Student: The target is a TPR repeat-containing protein from Cyanophyceae.

Target sequence: MAINEYTTAIAINPELAEAYSNRGIIYKAQGKLDLALADYNRALRLNPNYTEGYNNRGFLYGEQGKIDLAEADFNRALELNPNYANAYVGLGLVQMELKNTEAARTHLQKAQELSIAQGNTTLATKVANILQELP

Starting nanobody, numbered sequentially: QVQLVESGGGLVQAGGSLRLSCTASGRTFSIVFYAWFRQAPGKEREFLATVGASSGNTYYMDSVKGRFTISRDKGKNTVYLQMDSLKPEDTAVYYCTARISLWAQTDYWGQGTQVTVSS

A model of the two together, with the target as the first chain:
Amino acid sequence: MAINEYTTAIAINPELAEAYSNRGIIYKAQGKLDLALADYNRALRLNPNYTEGYNNRGFLYGEQGKIDLAEADFNRALELNPNYANAYVGLGLVQMELKNTEAARTHLQKAQELSIAQGNTTLATKVANILQELP
Amino acid sequence: QVQLVESGGGLVQAGGSLRLSCTASGRTFSIVFYAWFRQAPGKEREFLATVGASSGNTYYMDSVKGRFTISRDKGKNTVYLQMDSLKPEDTAVYYCTARISLWAQTDYWGQGTQVTVSS
């Protein structure tokens, strides 16, 4: 998916929250963290109940080392959708940063259960990798 | 960024072996995990195995456990997939991936290398 497609969609309709969030994902993958954050913030202003938006901003905050902000966003995603597997991965990573190994394991095991049940092989793989690095 | 180049693919008889290599370049010090995937014609991409870049810890899918071995050489920024007892159903394009952060939501992907197993 080319970043230009989302930029065009935004130009046609600047109220498409998902288009901003999807562009933010691409900016983050390119290492353009400030542009990603701006897009996630715009998506969440347009739709304050956008579960994926909170999840995505949470992972960005984690990348920036802003662990308390990451945790708040993952918890908000789970308030909106308690079965959002990716947010449990995020909470697992938060607990790893806080050196709470057993809390991290609990969150990651929940993420693994949900990923498998939802057929999300990519996420299940990520969770397996992280779990095997825990003490 | 990170670039990945696979090599070692080719044509092999059923029951044979191949060793795939994947060399990483760029910001390789950031790589936390390597993985191998494959995609057979008309099928979805399939995860096979992963290795921790620093730890060397491995994880395998049941479909390849016992036949495939993933490993890496820290000094060469290279990950390997040793494939033994190959079957025609192992025919696919094999992809190497790298993850540069536990917080990353996307991986870097190589261009792939073709493996064809003849009966």

Tutor: All structures and binding effects here are computed predictions, not measurements.

Student: The nanobody's N57 hydrogen-bonds to target E133, R99 lies against target K126, and W103 in CDR3 nestles among target F59, G62, E63, F74, L93 and V94. What is the net effect of N57K, R99A and W103N?

Tutor: A large predicted loss, with no reliable docking arrangement. Removing tryptophan's broad ring from a largely hydrophobic pocket is the likeliest cause, though it isn't tested alone.

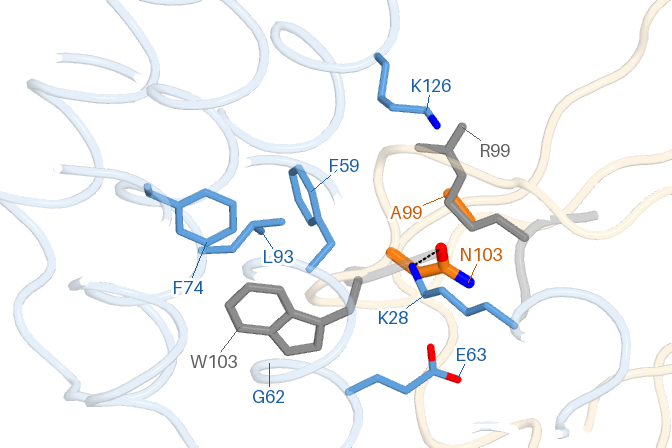
W103N and R99A near target F59, L93 and K126, with old side chains gray, new ones orange and target residues blue. Throughout, dashed lines are the polar contacts of just the one model drawn; the text goes by what most predictions agree on, which may be fewer bonds.

Student: Y34 has no lasting target contact, G52 grazes target E133, and T106 grazes target A29. Is the Y34T, G52A, T106I variant a weaker or stronger partner?

Tutor: Stronger, the predictions suggest, so it becomes the reference for comparison. Only I106 gains contacts, settling against target I25 and A29. That nonpolar patch probably suits isoleucine better than threonine, though the other mutations may contribute.

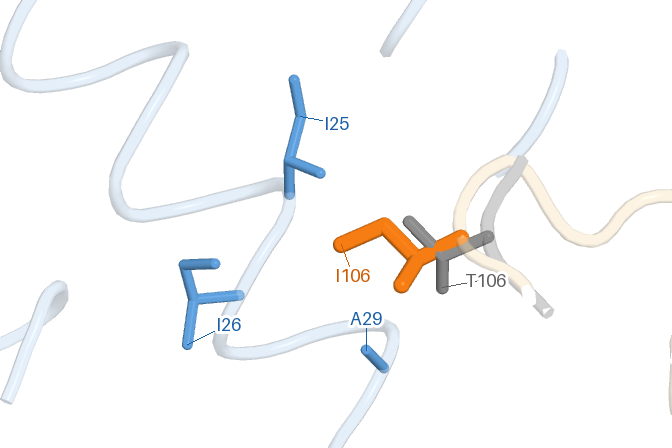
T106I beside target I25 and A29.

Student: In CDR3, L102 rests on target L93 and I130, I106 covers target I25 and A29, and D107 has no regular partner. Does the L102N, I106Y, D107Q variant bind more tightly than the reference?

Tutor: No, much less tightly in the model. N102 keeps those neighbors and Q107 bonds to target A29's backbone, but Y106 leaves its patch. Nanobody S101 and Q105 also lose hydrogen bonds to target E63 and N56. Polar asparagine on a greasy surface and an oversized tyrosine could both hurt.

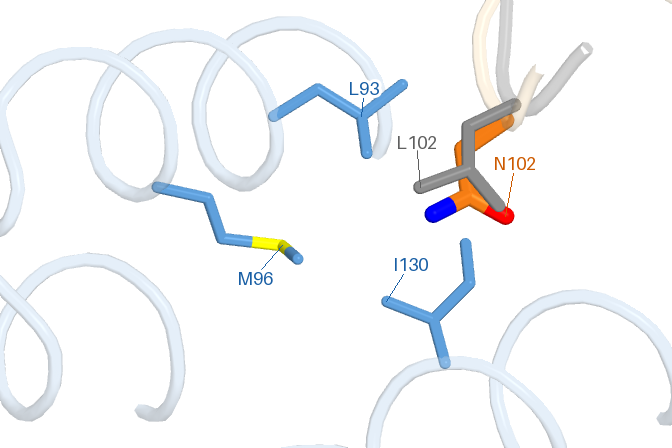
L102N beside target L93 and I130.

Student: In CDR2, S55 hydrogen-bonds to target E133 and T58's backbone to target Q132, while CDR3's R99 adjoins target K126. What happens with S55L, T58D and R99K?

Tutor: Predicted binding gets much weaker. All three positions disengage, and nanobody F33 and F47 lose their packing. Leucine cannot replace serine's hydrogen bond, and aspartate may be unwelcome near the acidic E133.

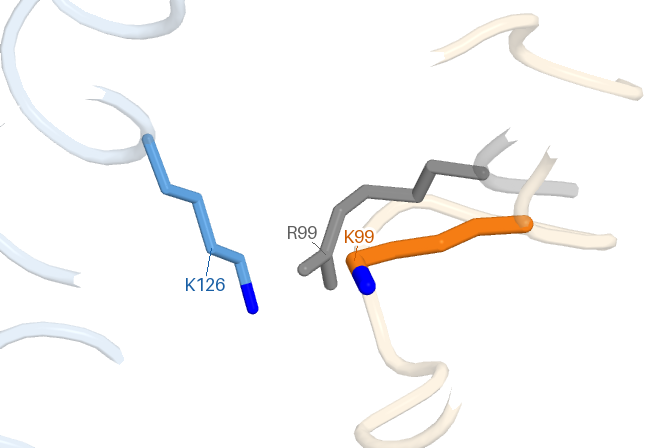
R99K near target K126.

Student: F33 in CDR1 lies against target N129 and E133, A104 brushes target K28 and E63, and Y108 brushes target A29. Does the F33I, A104V, Y108F variant outperform the reference?

Tutor: No, it is predicted to underperform badly. V104 touches as lightly as alanine, I33 and F108 lose contact, and CDR2's N57 and Y59 lose interactions. Perhaps F33's flat ring helps seat this side of the nanobody.

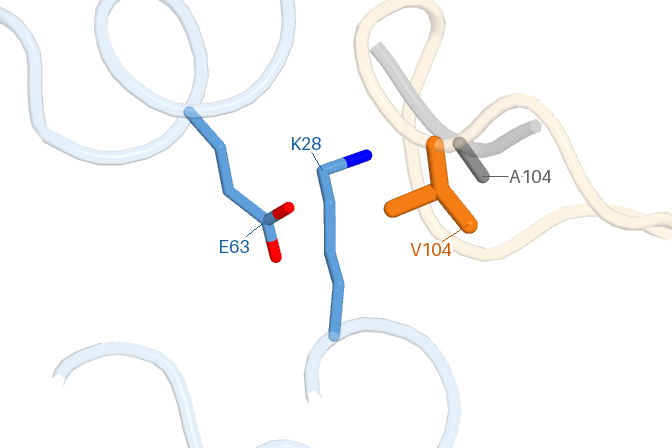
A104V near target K28 and E63.

Student: R99 presses against target K126, and both are positively charged. What is the net effect of R99Q alone?

Tutor: A net gain in predicted binding, making this the reference. Q99 only skims K126, and nanobody F33 now reaches target I130. Neutral glutamine probably relieves repulsion, which the earlier lysine would not. The earlier alanine was neutral too, but came with the loss of W103.

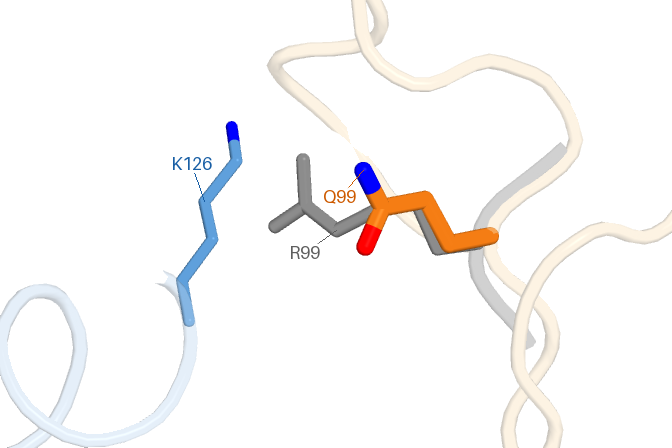
R99Q beside target K126.

Student: A52 grazes target E133, T58's backbone bonds to target Q132, and S101 hydrogen-bonds to target E63. Is the A52N, T58S, S101W variant weaker or stronger?

Tutor: Far weaker, by prediction. S58 keeps the backbone bond, and N52 bonds to E133, but nanobody S55 and N57 lose their bonds to that glutamate. W101 gives up E63 and finds no replacement. The new bond may simply displace existing ones.

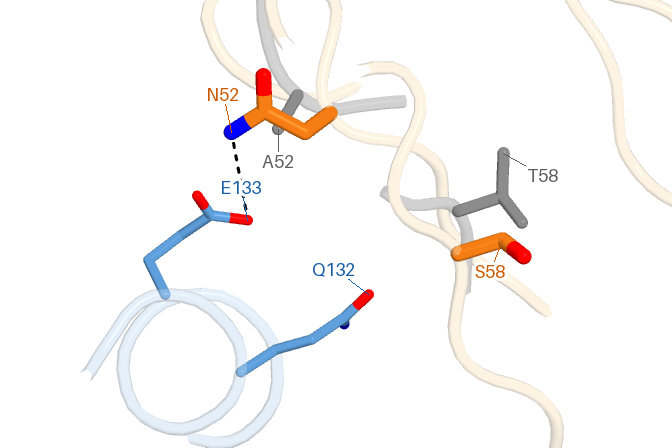
T58S and A52N beside target Q132 and E133.

Student: F33 contacts target N129, I130 and E133, nanobody Y59 rests on target A128 and Q132, and W103 fills its pocket. Does the F33Y, Y59I, W103Y variant bind more tightly?

Tutor: No, it is expected to bind far less tightly. I59 stays in contact, but Y33 only grazes N129, and Y103 misses target F74 and V94 and loses tryptophan's hydrogen bond to target G62's backbone. Tyrosine seems too small for the pocket, though the blame may be shared.

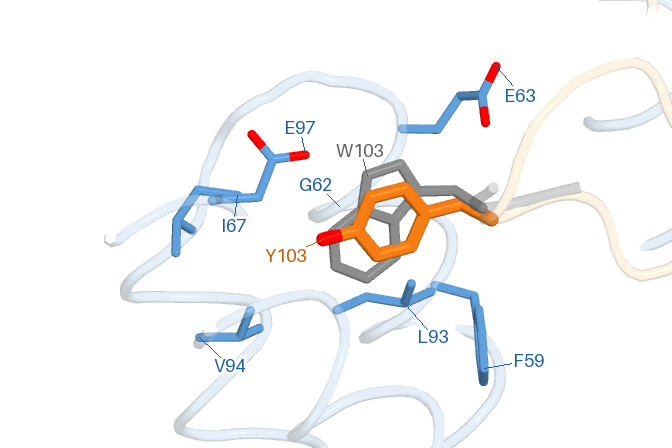
W103Y among target F59, G62, E63, L93 and V94.

Student: T50 in CDR2 both touches and hydrogen-bonds to target N129. What happens if we go with T50Y?

Tutor: Modelled binding weakens sharply. Y50 still touches N129 but bonds to target E133 instead. Meanwhile nanobody F33, T58 and Y59 lose contacts with target I130, Q132 and A128, respectively. The bulky ring probably pushes its neighbors off this helix.

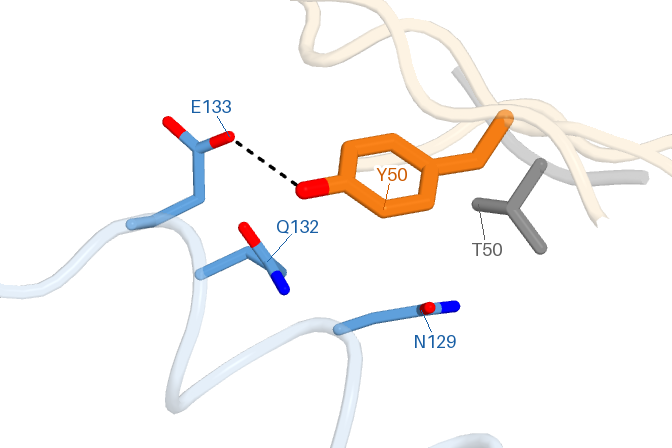
T50Y beside target N129, Q132 and E133.

Student: Nanobody Y59 lies on target A128 and Q132, A104's backbone bonds to target K126, and I106 covers target I25 and A29. Does the Y59Q, A104Q, I106L variant outperform the reference?

Tutor: No, it underperforms in the predictions. Q59 adds hydrogen bonds to A128's backbone and Q132, and L106 keeps its patch. However, Q104 loses the K126 bond, and nanobody T50 and S101 lose theirs to target N129 and E63. The additions apparently don't repay those losses.

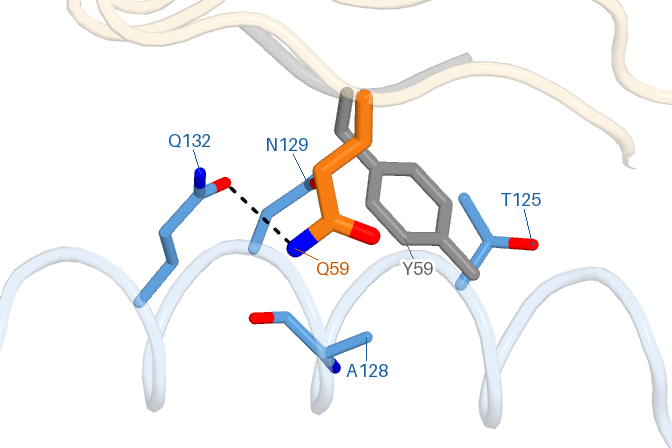
Y59Q beside target A128 and Q132.

Student: T50, S55 and S101 hydrogen-bond to target N129, E133 and E63, respectively. What is the net effect of T50V, S55T and S101D?

Tutor: A large computed loss. T55 keeps its bond, but V50 lacks the hydroxyl to bond with N129, and D101 puts a negative charge beside E63. Other CDR2 contacts fall away too. The repulsion and missing bonds probably outweigh some extra packing by W103.

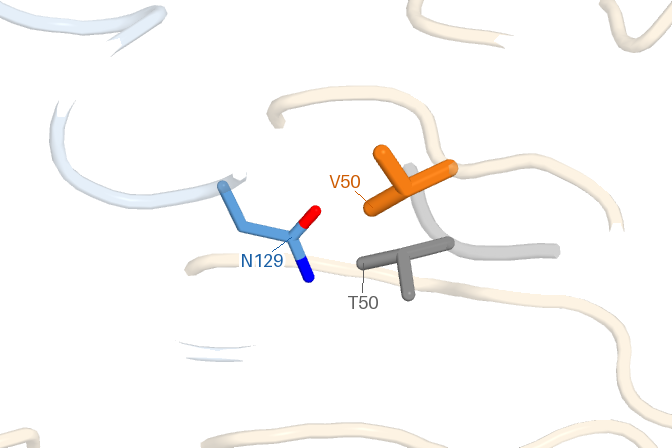
T50V beside target N129.

Student: Nanobody Y59 contacts target A128 and Q132, S101 bonds to target E63, and A104's backbone bonds to target K126. Is the Y59V, S101G, A104Y variant weaker or stronger?

Tutor: Much weaker, the model suggests. Y104 gains bonds to the backbone of target K28 and A29, but V59 hardly reaches the target and G101 disengages. Nanobody W103 and Q105 lose bonds to target G62 and N56, so flexible glycine or bulky tyrosine may be unsettling CDR3.

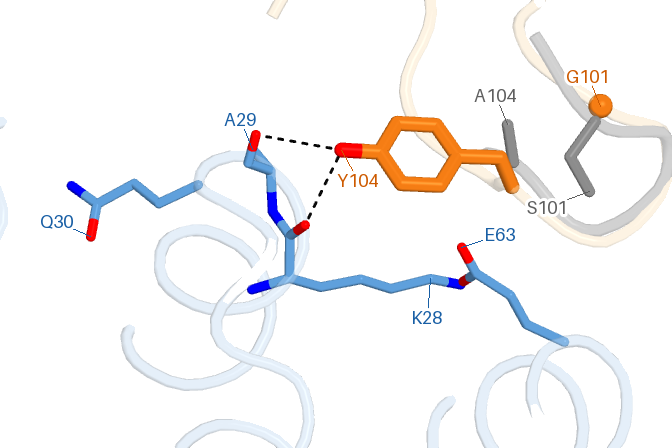
A104Y and S101G near target K28, A29 and E63.

Student: F29 and I100 make no lasting target contact, while L102 rests on target L93 and I130. Does the F29S, I100L, L102Y variant bind more tightly?

Tutor: Yes, more tightly by prediction, and it becomes the reference. Y102 touches the same residues, while S29 and L100 stay off the target, so the contacts don't explain the gain. A ring might cover that hydrophobic surface better, or the loops might sit differently.

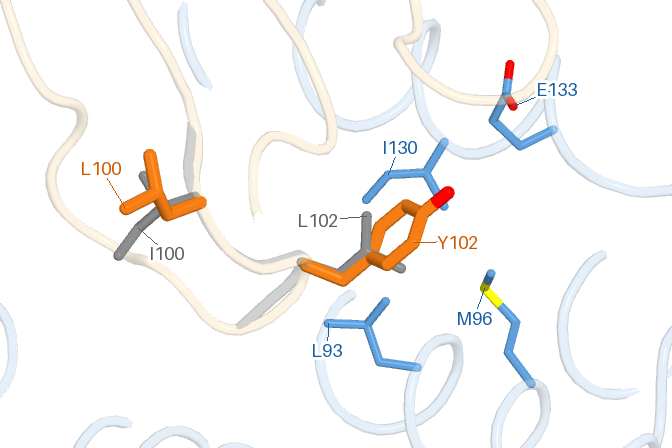
L102Y and I100L near target L93 and I130.

Student: S29 is off the interface, Q99 skims target K126, and Y102 lies on target L93 and I130. What happens with S29F, Q99R and Y102L?

Tutor: Predicted binding gets much weaker. F29 still has no partner, R99 again puts positive charge against K126, and both L102 and nanobody F33 lose I130. This fits the earlier benefit of glutamine, and suggests that keeping L100 cannot offset these reversions.

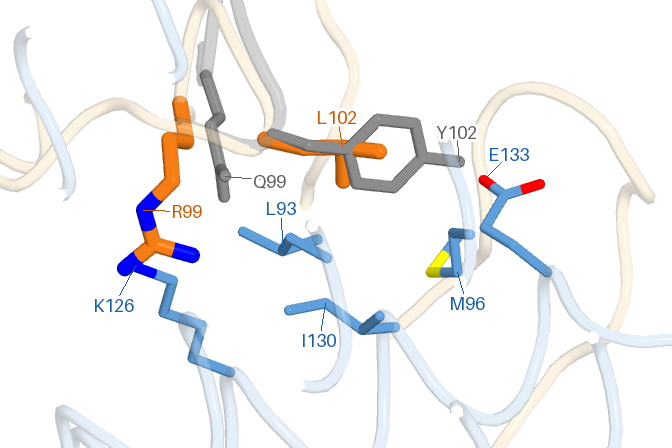
Y102L and Q99R near target L93, K126 and I130.

Student: I106 sits against target I25 and A29. Does the I106V variant outperform the reference?

Tutor: No, they are predicted to perform alike, so I106 stays. The shorter valine keeps A29 but loses I25, while nanobody Y102 picks up target M96. The I25 contact seems dispensable, or else compensated.

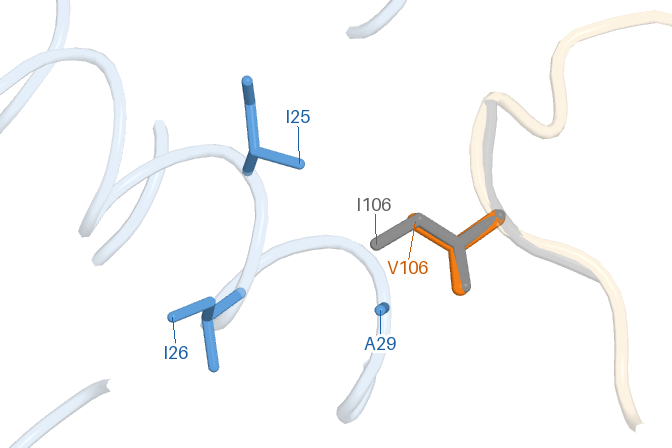
I106V beside target I25 and A29.

Student: Which design comes out best overall?

Tutor: The one carrying F29S, Y34T, G52A, R99Q, I100L, L102Y and T106I. It has a confidently modelled interface and is predicted to bind far better than the starting nanobody.

Final sequence: QVQLVESGGGLVQAGGSLRLSCTASGRTSSIVFTAWFRQAPGKEREFLATVAASSGNTYYMDSVKGRFTISRDKGKNTVYLQMDSLKPEDTAVYYCTAQLSYWAQIDYWGQGTQVTVSS

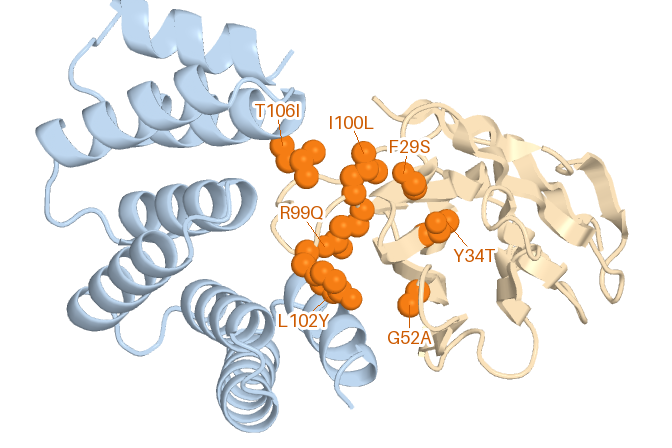
The final complex, with the target pale blue, the nanobody pale orange and side chains that differ from the start as orange spheres.

Student: What does this target want from a binder?

Tutor: In CDR3, the predictions favor W103 in the pocket around target F59, F74, L93 and V94, Y102 over target L93 and I130, and isoleucine or valine at 106 near target A29. They also favor neutral glutamine at 99 beside target K126, with S101 and Q105 bonding to target E63 and N56.

Along the target helix from T125 to E133, they favor aromatic packing by nanobody F33, F47 and Y59, a small hydroxyl-bearing residue at 50 for N129, and polar S55 and N57 for E133.

They disfavor positive charge at 99, bulk at 50 and new hydrogen bonds that cost existing ones. Negative charge at 101 and smaller residues at 103 also look unfavorable, though that evidence comes only from combined mutations.